Scientist: This site on Immunity protein 50, from Enterobacterales, mixes hydrophobic and charged side chains along its strands and neighbouring loops. How does a nanobody cover the first kind while accommodating the second?

The target sequence is: MDSSDKMIFWNELDGAALLNRVFSEPVKISHVELFDFSVNRNGPSVIVSFDLIDQLPDKAPPKWGEFNRCRCGINCGGVDELEINGISTRLNALVIISSIDGTNYVRFLSEKFKLSLKCKHIQFMGPSVYLDG

The starting nanobody is: EVQLVESGGGLVQPGGSLRLSCVGSGRTFSDTLPGWYRQAPGQEPEFLARIIDDEDPIYADSVKGRFTISRDLAKSTVYLQMDYLKPEDTAVYYCNALSRYSTDEAWGQGTQVTVSS

Modelled complex:
């Protein structure tokens, strides 16, 4: 049976338990502000960290204090193909995650940056919060 | 698999308009994210615009407000409307498509746009 699916919400990924607790509504996969990415050949894996745009936890524990930024990430494991074009210090990128037959395809797209990868596993990381000032 | 053919290039005076077309073929064209790039002689390729599903299109800052990307799914065609053209818009314009369910990327052969008085 062929199975293909576009991921709509970050909440659909493994590791999203904390995300589910601190947001009252599902968090749509859309634009993010890229912070960092790294490639580890021993996985092989690619980790991408980013801030959500215009989406902040609305059920955050009081001990988190004041914040205006929400940091998330994904750990892409079993990476088989990776292409990176362009580098910029700060960029708003659209995220697209799709799967077919148990394989995941991840893209980060902006005017000056394009990242495309194929991987077997995606683990959501975070959220965490901070105050940018 | 996905094949792209551009048309609509030509010579136009500064301040003029031109509409490029890109016809996509292949079973998976509807599953792609089509876009436009250009390359002037001696320059690196420059991203211009891309259609994203239900999101607003992505535009390069250099063409925002002057260029408009659109798509007719029934005709398997992507358009680039270019208004207020300048001599620096002179380049070969390429249609591009990113596959959603692979890392594949398709390119057309390009169409020349020349903006000159």

Colleague: At the start, its CDR1 and CDR2 loops cover target L94, I96 and L109, while CDR3 makes backbone hydrogen bonds to target R107. Numbering is sequential along each chain, with no antibody scheme. All structures and outcomes here are computed, not measured.

Scientist: Would Y59R/L98N/S102T be a step backward for this binder?

Colleague: Yes, predicted binding worsens. Binder L98 rests against target R107, L109 and K114, whereas N98 meets target I8 in a different pose. T102 loses the backbone hydrogen bond to target R107, and R59 in CDR2 gives up a glancing touch on target E111. The CDR3 losses look more serious, but no mutation is isolated. The starting design remains the parent.

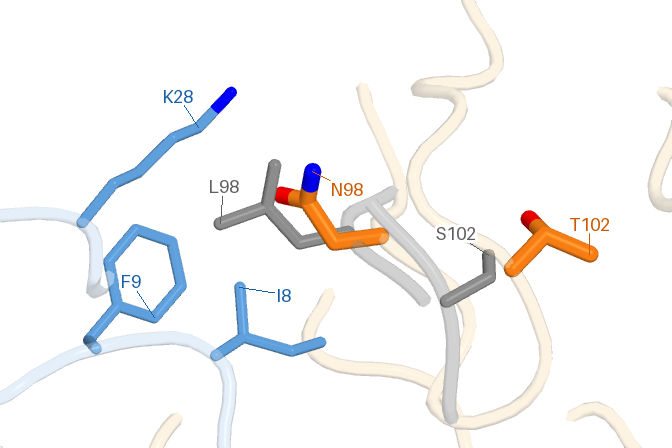
L98N/S102T, with the old binder laid onto the new pose, old side chains in gray, new ones in orange, and target I8, F9 and K28 in blue. Each close-up shows one of several predicted models, with close polar atoms joined by dashes; only those that persist from model to model count as bonds in the text.

Scientist: Does E105D compromise recognition of the target?

Colleague: Yes, predicted recognition suffers badly. In CDR3, E105 forms a salt bridge with target K114 while lying near the like charge of target E83. With aspartate, no reliable pose emerges. The charge is retained, so losing one methylene of reach may be the problem.

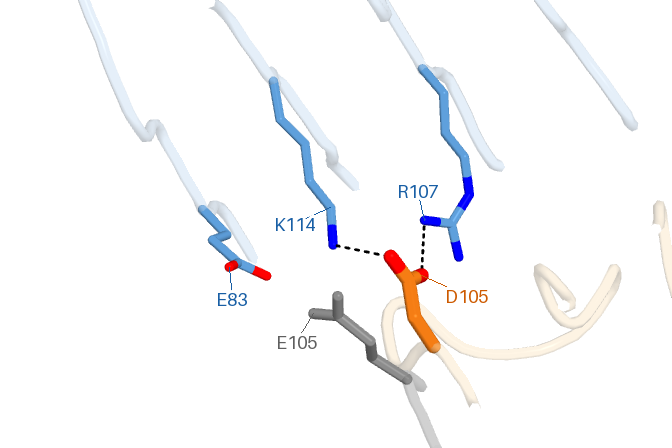
E105D with target E83, R107 and K114.

Scientist: Is R100S better, worse, or the same as the parent for binding?

Colleague: Far worse, in the prediction, and the pose becomes uncertain. Binder R100 sits close to another positive charge, target K6, but also leans on target S98. In this parent, that packing may be worth more than relief from the repulsion.

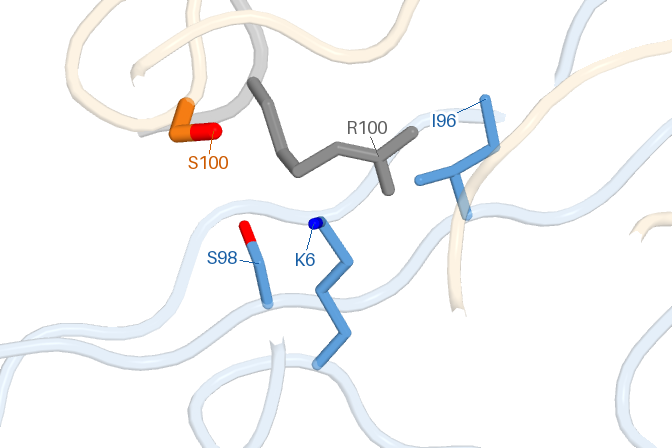
R100S with target K6, I96 and S98.

Scientist: Would I52L be a step backward?

Colleague: Yes, binding is expected to weaken. In CDR2, I52 touches target L94, while the leucine design has no dependable pose. Moving a side-chain branch can alter fit, but the contacts don't establish a cause.

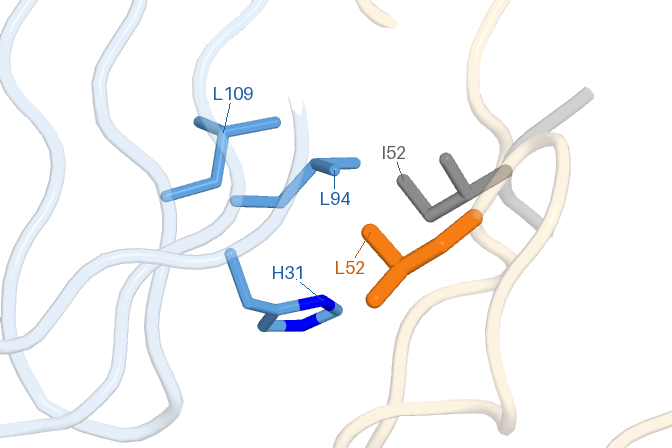
I52L with target H31, L94 and L109.

Scientist: Does T103I compromise recognition?

Colleague: No, predicted recognition improves, and this becomes the parent. In CDR3, T103 hydrogen-bonds to target E81 and touches L117. Isoleucine gives up that bond but lies against target E81, S116 and L117. Even polar residues offer carbon surface, and the broader packing apparently outweighs both the missing bond and a lost contact between binder I58 and target L109.

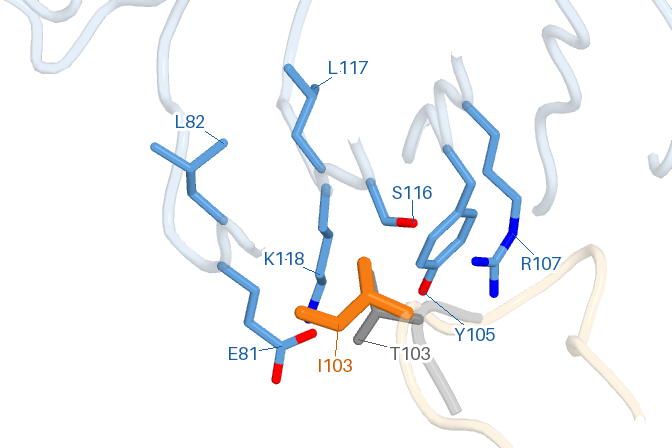
T103I with target E81, S116, L117 and nearby residues.

Scientist: Is L33Y/I52L/R100S better, worse, or the same as this new parent?

Colleague: Better, by prediction, and all three mutations are carried forward. Y33 in CDR1 keeps the contact with target I96, L52 keeps target L94 and I96, and both now reach target K6. S100 removes the positive charge near that lysine, hydrogen-bonds to target S4 and makes a backbone hydrogen bond to target S98.

The pose shifts, giving framework F47 a backbone hydrogen bond to target E111 and bringing binder I58 against target H31. Binder R50 moves away from the like charge of target K114, although binder E55 and A60 lose target K28 and E111, respectively. I52L and R100S each hurt the starting design, so context evidently matters, but no single mutation can take the credit.

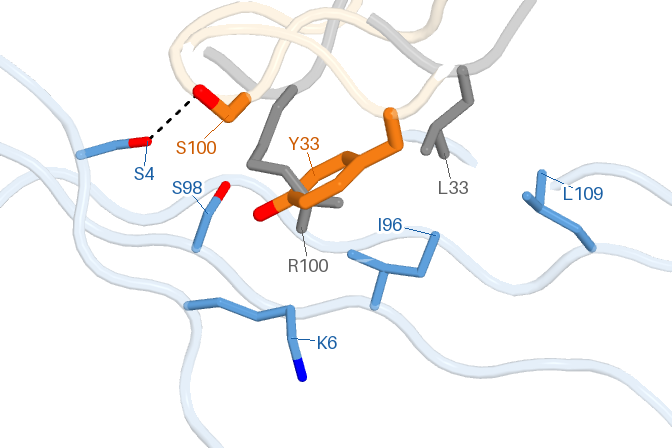
L33Y/R100S with target S4, K6, I96 and S98.

Scientist: Would L52F be a step backward?

Colleague: Yes, modelled binding worsens. Phenylalanine keeps target L94 and I96 but trades K6 for L109. As the pose shifts, binder E55 regains its salt bridge to target K28, yet binder Y33 leaves target K6, and the new contacts of binder F47 and I58 disappear. The ring may be too bulky for the parent's arrangement.

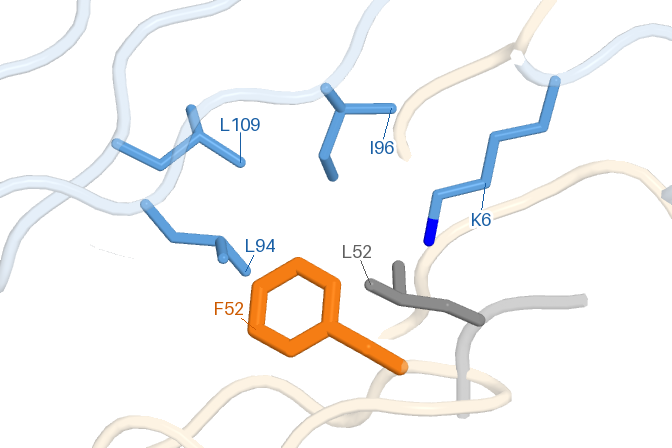
L52F with target K6, L94, I96 and L109.

Scientist: Does Y33I/E105V compromise recognition?

Colleague: Yes, severely in the prediction, leaving no trustworthy pose. The mutations remove the ring lying against target K6 and I96, along with the charge that pairs with target K114. Either loss could be responsible.

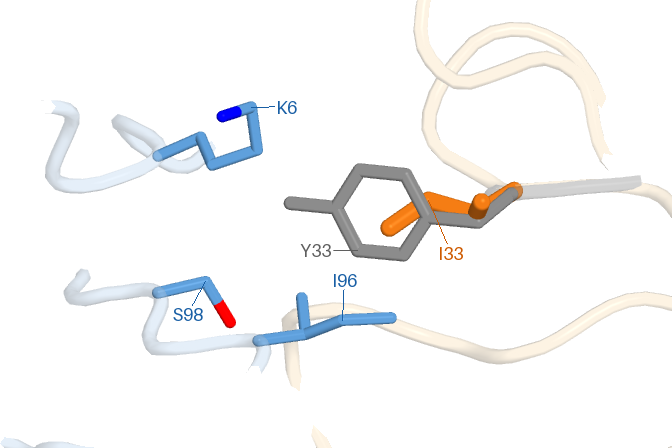
Y33I, laid onto the parent's pose, with target K6, I96 and S98.

Scientist: Is I103E better, worse, or the same?

Colleague: Predicted binding is far worse, with no settled pose. In this parent, I103 nestles among target E81, E83, S116, L117 and K118. Glutamate would put a negative charge beside two acidic residues, probably replacing useful packing with repulsion.

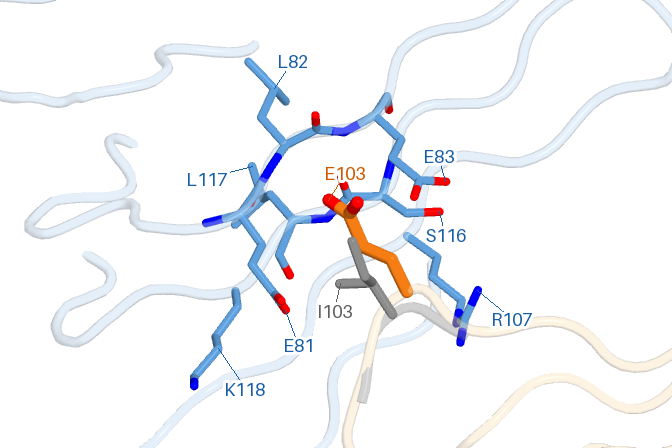
I103E, laid onto the parent's pose, with target E81, E83, S116, L117 and K118.

Scientist: Would L98E set the binder back?

Colleague: Yes, expected binding falls sharply, and the binder's placement is uncertain. Binder L98 lies against target R107, so a glutamate might seem to offer a salt bridge. The result suggests that nonpolar contact with the arginine's long side chain is more useful here than an opposite charge.

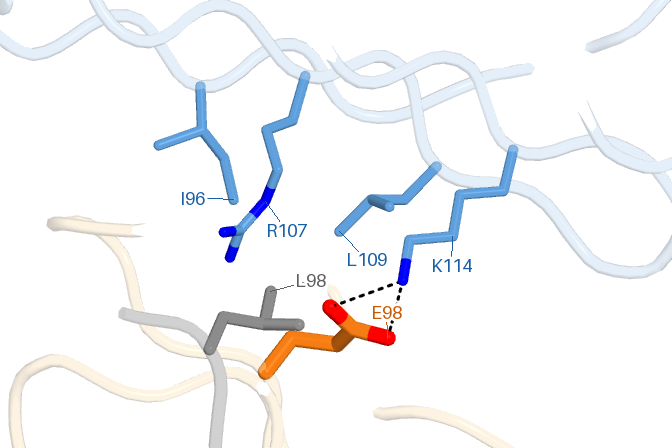
L98E with target I96, R107, L109 and K114.

Scientist: Does Y101F compromise recognition?

Colleague: Yes, computed recognition is poorer. This CDR3 residue loses its hydroxyl but keeps its backbone hydrogen bond to target Y105. Elsewhere, binder F47 stops packing against target E111. The local contacts don't explain the decline.

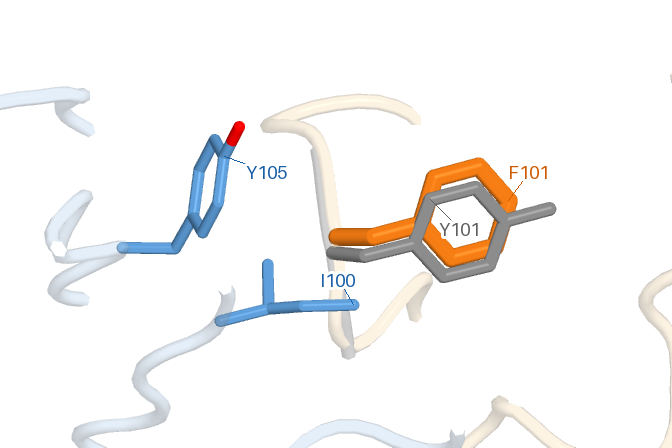
Y101F with target I100 and Y105.

Scientist: Is I103L/E105Y better, worse, or the same as the parent?

Colleague: Far worse, as modelled, and no convincing pose appears. Leucine reshapes the side chain that fits around target E81, E83 and L117, while tyrosine cannot preserve the salt bridge to target K114. Their separate costs are unknown.

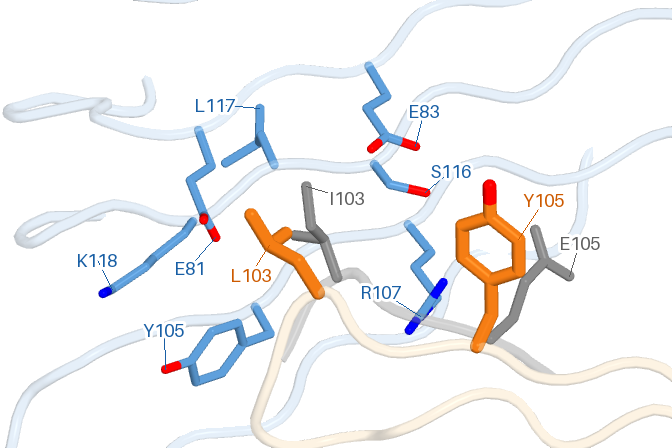
I103L/E105Y, laid onto the parent's pose, with target E81, E83, R107 and L117.

Scientist: Would S99W/I103Y be a step backward?

Colleague: Yes, a large predicted one, with the pose unresolved. In the parent, binder S99 makes a backbone hydrogen bond to target R107, and I103 fits against target S116, L117 and their neighbours. Two big rings might crowd CDR3, but neither can be blamed individually.

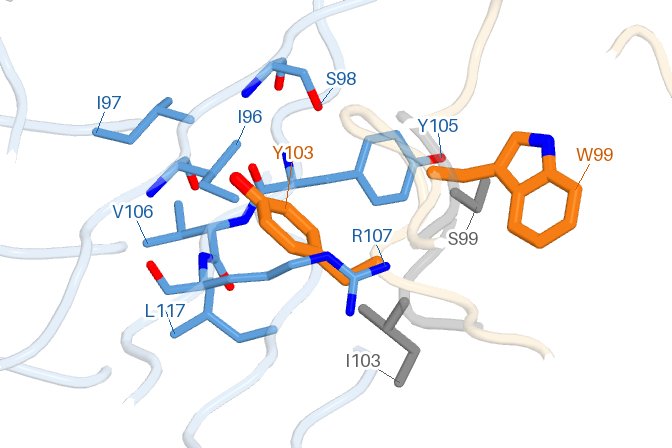
S99W/I103Y, laid onto the parent's pose, with target I96, Y105, R107 and L117.

Scientist: Does S100K/Y101S compromise recognition?

Colleague: No, predicted recognition is about the same, and the parent is kept. K100 loses the hydrogen bond to target S4, and binder I58 leaves target L94, but the backbone bonds to target S98 and Y105 survive. Those bonds may explain why this pair is tolerated, although Y101F shows that keeping them is no guarantee.

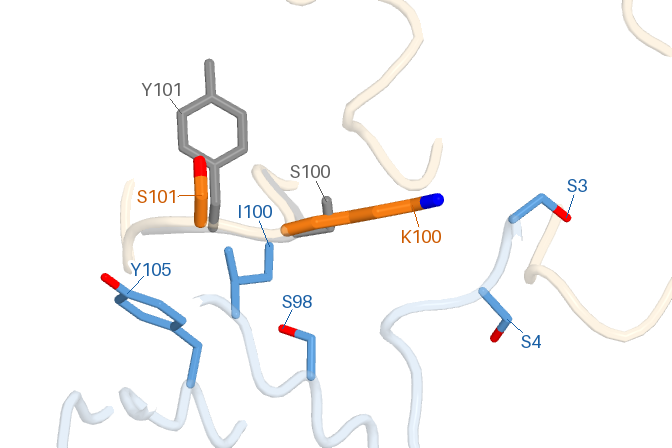
S100K/Y101S with target S4, S98, I100 and Y105.

Scientist: Is L52N better, worse, or the same?

Colleague: Far worse for predicted binding. Leucine spans target K6, L94 and I96, whereas asparagine touches only L94. Binder Y33 also loses target K6, and new contacts with target S30 and E111 do not compensate. A polar amide seems a poor cover for this largely hydrophobic patch.

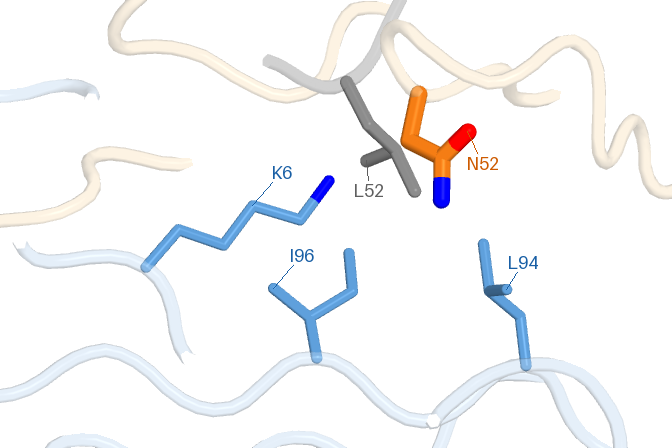
L52N with target K6, L94 and I96.

Scientist: Would S99D be a step backward?

Colleague: Yes, modelled binding worsens greatly. The backbone hydrogen bond to target R107 persists, but the pose shifts and binder L52 loses target K6 and I96. Binder Y33 gains a hydrogen bond and D53 a salt bridge, both to target K6, yet these apparently cannot replace the lost packing.

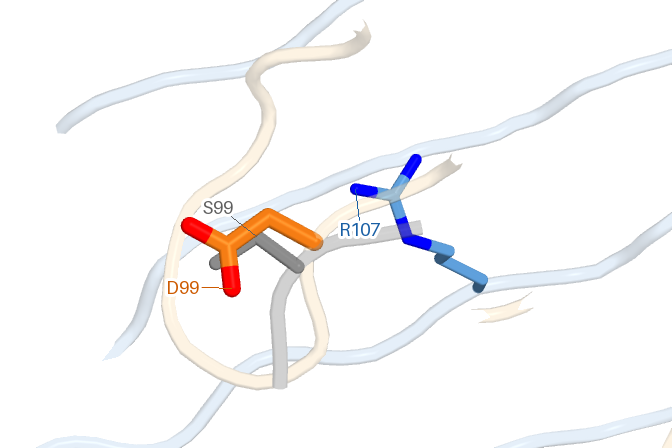
S99D with target R107.

Scientist: Does P57L/S99F compromise recognition?

Colleague: No, predicted recognition improves, and both mutations are kept. Position 57 in CDR2 makes no lasting target contact before or after, and F99 retains the backbone bond to target R107. Elsewhere, binder D56 gains a salt bridge to target K6, while binder S100 loses its bond to target S4 and binder D104 approaches the like charge of target E83. A change in loop shape could contribute, but the contacts neither settle the cause nor separate the mutations.

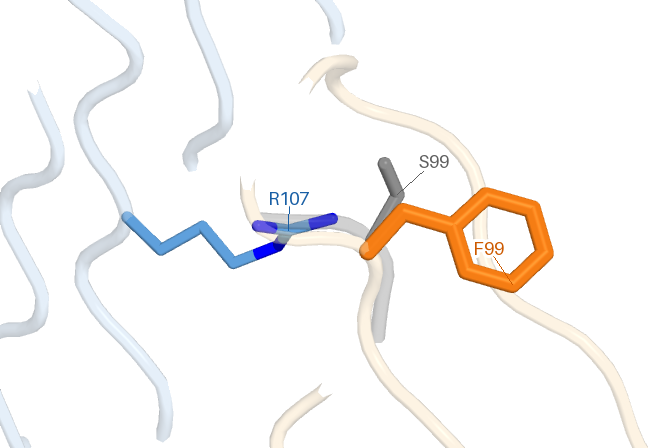
S99F with target R107.

Scientist: Which design comes out best overall?

Colleague: The one carrying L33Y/I52L/P57L/S99F/R100S/T103I. It is predicted to bind far better than the start, with a confidently modelled interface.

Its sequence is: EVQLVESGGGLVQPGGSLRLSCVGSGRTFSDTYPGWYRQAPGQEPEFLARILDDEDLIYADSVKGRFTISRDLAKSTVYLQMDYLKPEDTAVYYCNALFSYSIDEAWGQGTQVTVSS

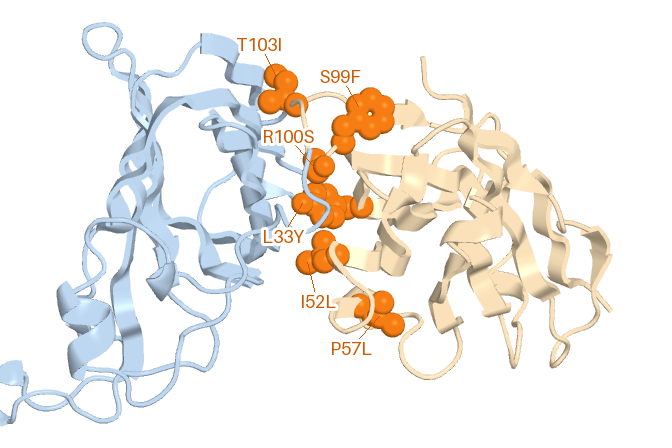
The whole final complex, with the target in pale blue, the binder in pale orange, and side chains that differ from the start as orange spheres.

Scientist: So what does this target want from a binder?

Colleague: The predictions favor a CDR3 held by backbone hydrogen bonds to target S98, Y105 and especially R107. Within that loop, they favor leucine at 98 against target R107, isoleucine at 103 beside target E81 and L117, and glutamate at 105 to reach target K114. Outside it, binder Y33 and a medium-sized aliphatic residue at 52 cover the patch formed by target K6, L94 and I96. Acidic binder D53 and D56 pair with target lysines, and framework F47 meets target E111.

They argue against negative charge at binder 98, 99 or 103, asparagine or phenylalanine at 52, and a shorter acid at 105. Binder F99 is supported only alongside L57, and L52 and S100 only together with Y33 in a binder carrying I103, so the predictions favor keeping those combinations intact.